# Design review of a minibinder against a MarR-type protein

The target was an HTH marR-type domain-containing protein from Bacillota, possibly a single domain of it. Its site was mostly helical, combining a broad nonpolar surface with polar and charged residues.

Target sequence: MCRPLCQELNLPQTAFDILMFLANNPAYRTASDIVEVRKLKANLVSVNVDRLVREGYLTRQTVDGDRRKVELICTDRASDVISRGQQLQRSFMDQLLAGMDANTRSILNNVVHVMEDNIDNILNSQHTGGQHE

Starting binder, 72 residues: QNLSSEKILKGLELARERVKKAKSKKEKQEILGVANILAYANALVWEKGGSTDDLEKAFDLLKEIKKEANKN

Co-folded model of the target and the binder:
Amino acid sequence: MCRPLCQELNLPQTAFDILMFLANNPAYRTASDIVEVRKLKANLVSVNVDRLVREGYLTRQTVDGDRRKVELICTDRASDVISRGQQLQRSFMDQLLAGMDANTRSILNNVVHVMEDNIDNILNSQHTGGQHE
Amino acid sequence: QNLSSEKILKGLELARERVKKAKSKKEKQEILGVANILAYANALVWEKGGSTDDLEKAFDLLKEIKKEANKN
Repeated sequence: MCRPLCQELNLPQTAFDILMFLANNPAYRTASDIVEVRKLKANLVSVNVDRLVREGYLTRQTVDGDRRKVELICTDRASDVISRGQQLQRSFMDQLLAGMDANTRSILNNVVHVMEDNIDNILNSQHTGGQHE
Repeated sequence: QNLSSEKILKGLELARERVKKAKSKKEKQEILGVANILAYANALVWEKGGSTDDLEKAFDLLKEIKKEANKN
């Protein structure tokens, strides 16, 4: 179901996912952020970021005050792709959550966080000190 | 942002194995309910820029769990 949505945008799936990550999470701006949050290998992130820069969807900028830190900026050319991706995401979620208001969706999100923590505890069979928040 | 599609998928894989071993319709329906919530959790991660492959895997697993819950 979701694979045709990504294919309509004519981008490799990982590149599209990275572009949407940056667009939907403006607090995360570096390749390092993508590696850490998406749990992707650094070389995979590098290849796809290079692809996005080469095709004009991203630019790289150094950060004032830390010249070794490079931020990834979505370009004007990326606006149409991002908008289409966001529309496809909204359409899917609207169908999935039909009849649910914003409050109910917020409650479900909290339930998901609790369940994720419980899954961690199940998969992490250590007796001591292995738990996390 | 600490939601992890990998952990959610592992939860769905556990649910799939449990539904195969479930002995009652009540237990099967409880497992399916958990699986629905976990598939929804992957949709939330995907909406915030998560993996499209993981979303597809989540719904494939949900489909399998539903079929197993309606069998035996």

All structures and effects on binding described here were computed, and none was measured.

1. L44V, in binder helix 2, was predicted to leave the stability of the complex about unchanged. Leucine had only grazed target M93, N109 and V112, and the shorter valine still brushed M93, so there was probably little packing to lose. The starting design remained the current lead.

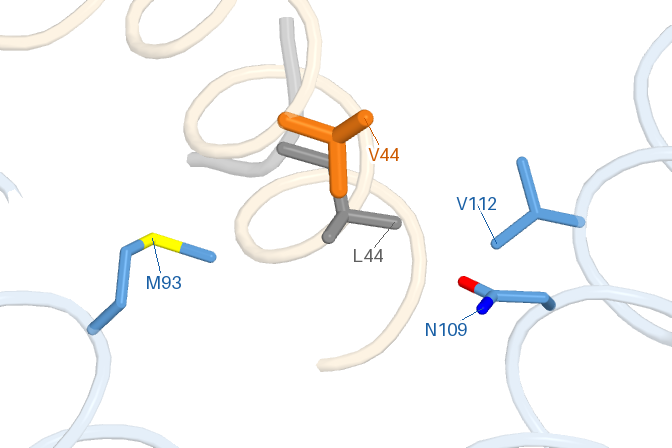
Binder L44V beside target M93, N109 and V112, with the old side chain gray, the new one orange and target residues blue. In every panel, a dashed line is a polar contact in that particular model; only those that persist from model to model count as bonds in the text.

2. Together, L3F, K10I, V34A and L44V were predicted to stabilize the complex. In the binder's opening loop, F3 kept leucine's contacts with target V112, H113 and E116 and also reached N109. I10 in helix 1 lay against target L123, as lysine had. In helix 2, A34 drew back from target M115, and V44 stayed marginal. The broader ring at position 3 or a more hydrophobic partner for target L123 may have helped, but neither was tested alone. All four replacements entered the current lead.

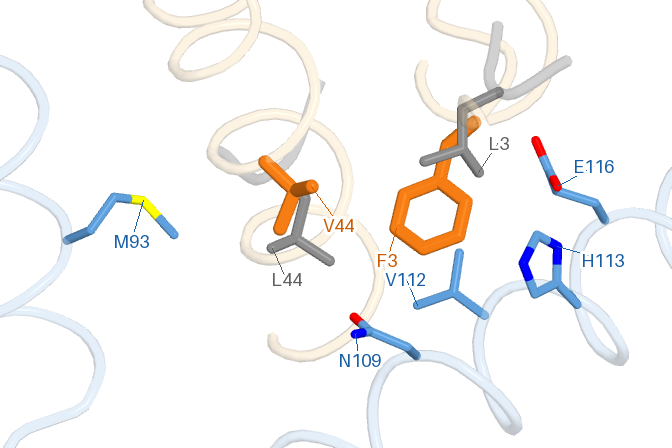
Binder L3F and L44V with target M93, N109, V112, H113 and E116.

3. The variant carrying Y40F, V44K, E47L and G49A was predicted to destabilize the complex. In binder helix 2, F40 gained packing against target M93 but lacked the hydroxyl of tyrosine, which had hydrogen-bonded to target N109. Binder K44 bonded to that asparagine instead, and L47 added contact with target Q89. In the following loop, A49 met target F21 and made a backbone hydrogen bond to target R38. Meanwhile, binder F3 lost target N109 and H113, and binder S4 lost its backbone bond to target E116. These losses may have outweighed the gains, and the variant was dropped.

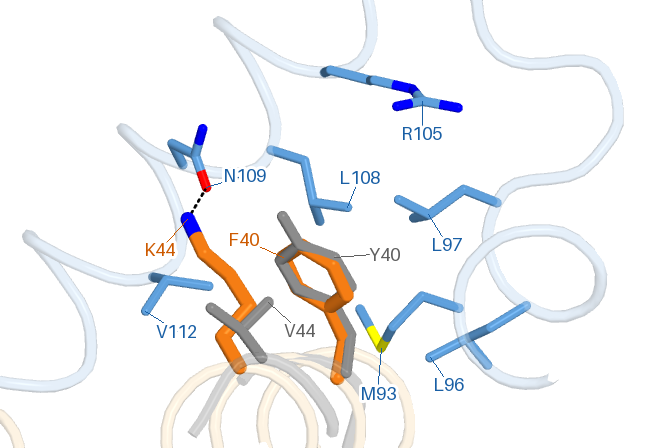
Binder Y40F and V44K among target residues including M93, L97, L108, N109 and V112.

4. L62A, in binder helix 3, was predicted to destabilize the complex strongly. Neither side chain touched the target consistently, yet binder S4 lost its bond to target E116 and binder F59 parted from target L96. This suggested an indirect effect, perhaps through the binder's own packing. The current lead was kept.

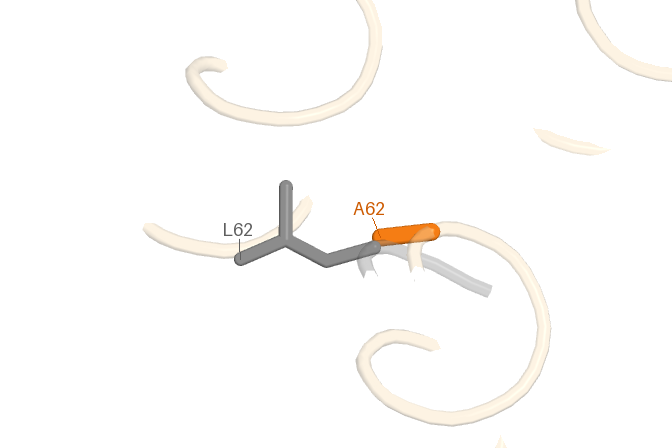
Binder L62A, with no target residue near enough to draw.

5. Combining F3L, I10K, L32P and A41G made little difference to predicted stability. Binder L3 gave up target N109, while K10 still met target L123. In helix 2, position 32 remained without a steady partner and G41 only skimmed target V112. Packing appeared elsewhere, between binder I37, L38 and T52 and target V112, I119 and C2, respectively. Proline usually strains a helix, so costs and gains may have cancelled. The combination was not adopted.

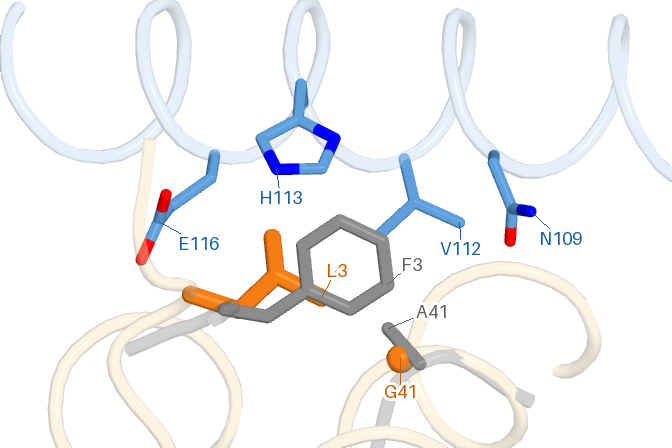
Binder F3L and A41G with target N109, V112, H113 and E116.

6. On its own, A41G was predicted to stabilize the complex, and it joined the current lead. Alanine in binder helix 2 had rested against target V112, whereas glycine hardly reached it. The contacts did not explain the gain, and glycine ordinarily makes helices less stable. One possibility is that removing the methyl group eased a tight fit against the target.

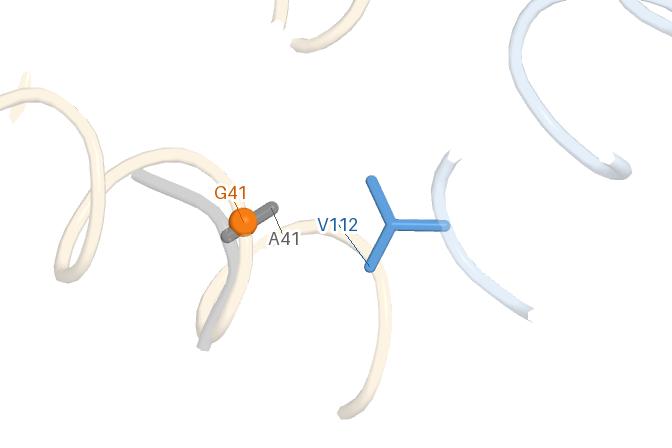
Binder A41G opposite target V112.

7. Q1S, F3M, G41A and F59L were jointly predicted to destabilize the complex. The binder's opening loop let go: S1 lacked glutamine's hydrogen bond to target H113, M3 kept none of phenylalanine's packing, and S4 lost its bond to target E116. Binder K7 also parted from that glutamate. In helix 3, L59 held target F92 but not L96, while binder A41 returned to target V112, undoing the previous replacement. Any of these could have contributed, and none was retained.

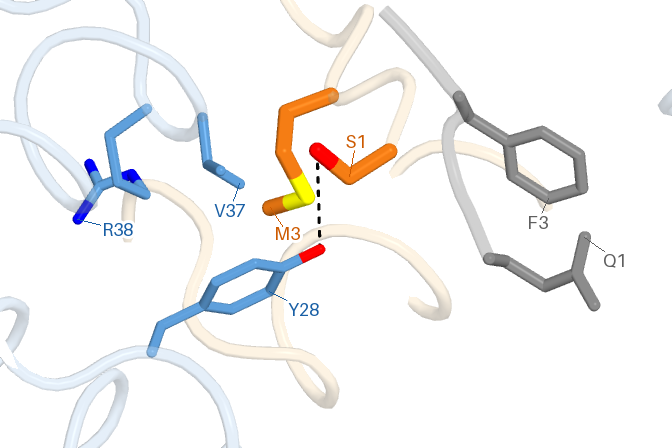
Binder F3M and Q1S near target Y28, V37 and R38, with the old binder laid onto the new pose.

8. Pairing N2P with L62A was predicted to stabilize the complex, and both passed into the current lead. Binder P2 lightly touched target H113, where asparagine had no lasting contact, and position 62 still had no steady partner. Proline may have stiffened the loop beside binder F3. However, L62A alone had been strongly unfavorable before A41G arrived, and N2P was never tested separately. The effect of A62 apparently depended on the rest of the sequence, in a way the contacts did not reveal.

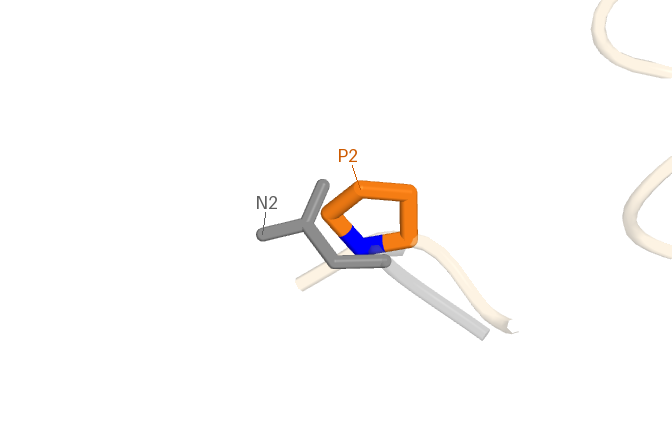
Binder N2P, with no target residue close enough to be shown.

9. With D53N in binder helix 3, the complex was predicted to be about as stable as before. The salt bridge to target R3 became a hydrogen bond, and binder E56 stopped packing against the same arginine. A neutral polar partner seemed sufficient here, though the current lead kept D53.

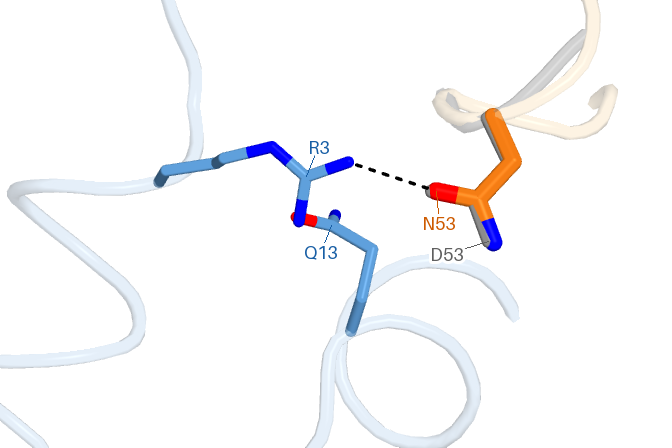
Binder D53N with target R3 and Q13.

10. A large destabilization of the complex was predicted for A43R with G49L. In the current lead, A43 of helix 2 sat against target M93, and the loop backbone at G49 bonded to target R38. The variant had no reliable binding arrangement, so its contacts could not be read, and it was set aside. A long charged side chain may have suited the methionine poorly, or leucine may have crowded the turn.

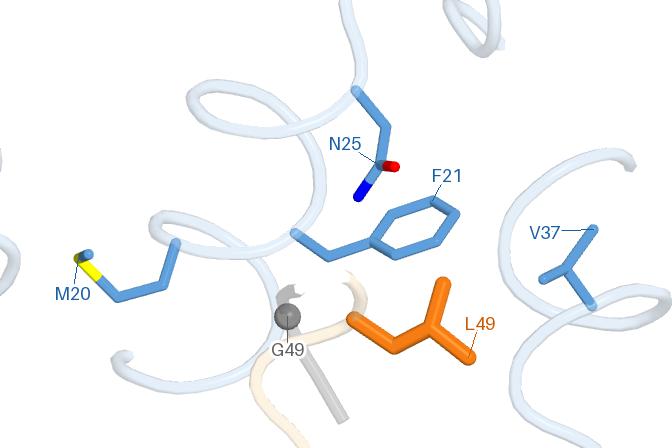
Binder G49L with target M20, F21, N25 and V37.

11. T52L and L55F, both in binder helix 3, were predicted to destabilize the complex severely. T52 had hydrogen-bonded to target Q13 and D17, and L55 had lain against target M1. The variant could not be placed with confidence and was discarded. Leucine cannot supply threonine's side-chain hydrogen bonds, and phenylalanine needs more room than leucine, so either could have been responsible.

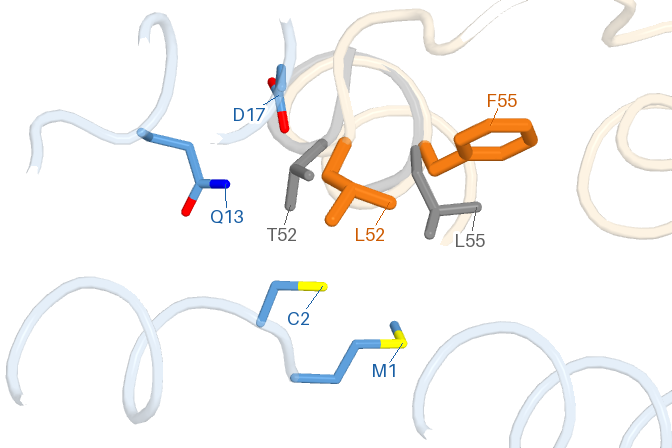
Binder T52L and L55F near target M1, C2, Q13 and D17, with the variant laid onto the earlier design's pose.

12. The single replacement F59A was predicted to destabilize the complex. The ring on binder helix 3 had covered target F92 and L96, while alanine held neither, and binder L55 also lost target M1. This nonpolar patch appeared to need a large side chain, consistent with the reduced reach of leucine in variant 7. F59 stayed.

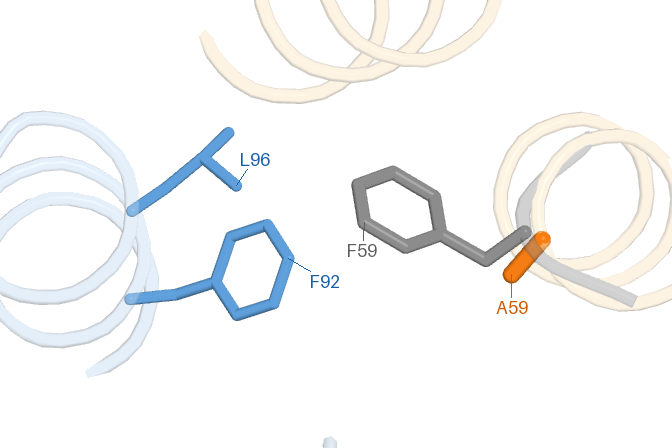
Binder F59A facing target F92 and L96.

13. I37E with K48R was predicted to destabilize the complex greatly. In binder helix 2, isoleucine had spanned target L108, V111 and M115, but glutamate retained only M115. Binder R48 preserved the backbone bond to target N25, while binder W46 and L55 both lost target M1. Placing a charge on a hydrophobic surface was the likelier cause, although the replacements were not separated. Neither was kept.

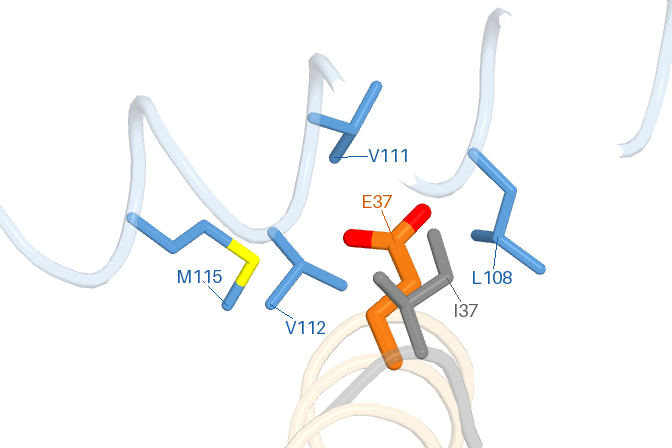
Binder I37E with target L108, V111, V112 and M115.

14. K7N alone, in binder helix 1, brought a large predicted destabilization of the complex. Lysine had stretched along target E116, I119 and D120, forming a salt bridge with D120. Asparagine kept only packing against I119 and a hydrogen bond to D120, and binder E56 lost its packing against target R3. Both length and charge probably mattered, and K7 was retained.

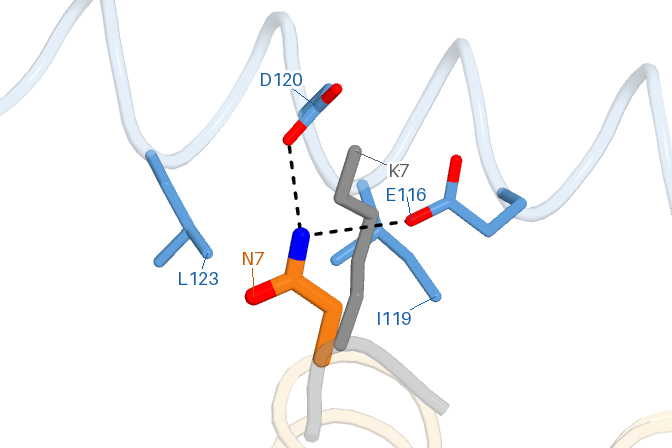
Binder K7N with target E116, I119, D120 and L123.

15. The set F3P, L38V, E47K and E56S was predicted to destabilize the complex sharply. It altered several anchors at once: the loop's F3 ring around target V112, helix 2 residues L38 on target M115 and E47 on target M93 and N24, and the helix 3 salt bridge from E56 to target R3. No dependable model of the bound variant emerged, so the cause remained unresolved and the current lead stood.

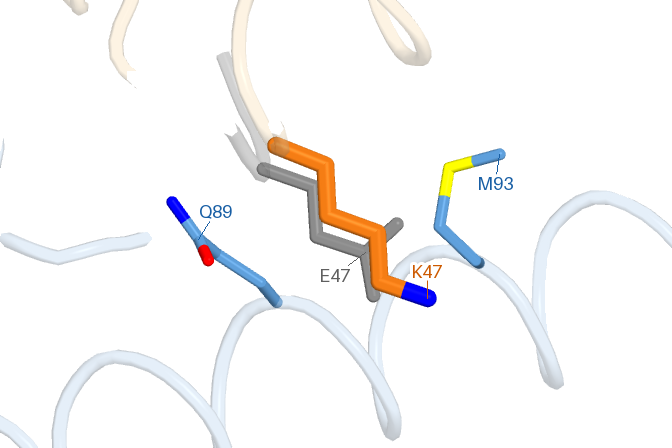
Binder E47K beside target Q89 and M93.

16. For G41L with E47R, both in binder helix 2, the prediction was a strongly destabilized complex. G41 had just brushed target V112, while E47 had packed against target M93 and bonded through its backbone to target N24. The variant's placement was too uncertain to give new contacts, and it was not kept. Crowding by leucine would fit the preference for glycine over alanine, but the charge reversal could also have mattered.

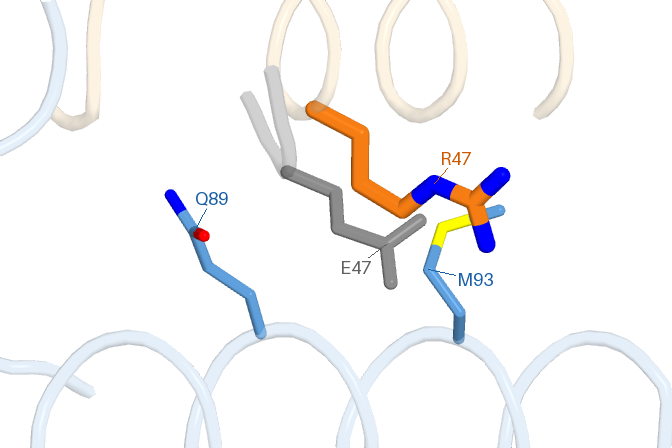
Binder E47R beside target Q89 and M93.

The best design overall was variant 8, carrying N2P, L3F, K10I, V34A, A41G, L44V and L62A. It was predicted to form a far more stable complex than the starting binder, with a confidently modelled interface.

Final binder sequence: QPFSSEKILIGLELARERVKKAKSKKEKQEILGAANILAYGNAVVWEKGGSTDDLEKAFDLAKEIKKEANKN

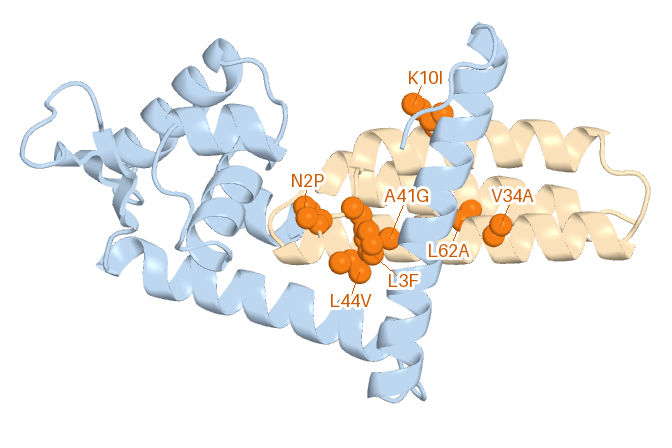
The whole final complex, with the target pale blue, the binder pale orange and side chains that differ from the start as orange spheres.

The predictions favored a binder that covered the target's nonpolar surface with large hydrophobic side chains: F3 around target V112 and H113, I37 on target L108, V111 and M115, and F59 on target F92 and L96. Binder I10, L38, Y40 and W46 extended this packing, though none was tested alone. The polar anchors were the long, positive K7 at target D120, the Y40 hydroxyl at target N109, and T52 at target Q13 and D17. Binder D53 and E56 paired with target R3, with asparagine tolerated at 53.

Glycine was favored at binder position 41, while position 44 accepted leucine or valine. The predictions argued against shortening binder K7 or F59, and against assuming that L62A would suit another background. On the weaker evidence of combined replacements, they also disfavored charge at binder position 37, bulk at 41, 43 or 49, positive charge at 47, and loss of the hydroxyl at 40 or 52.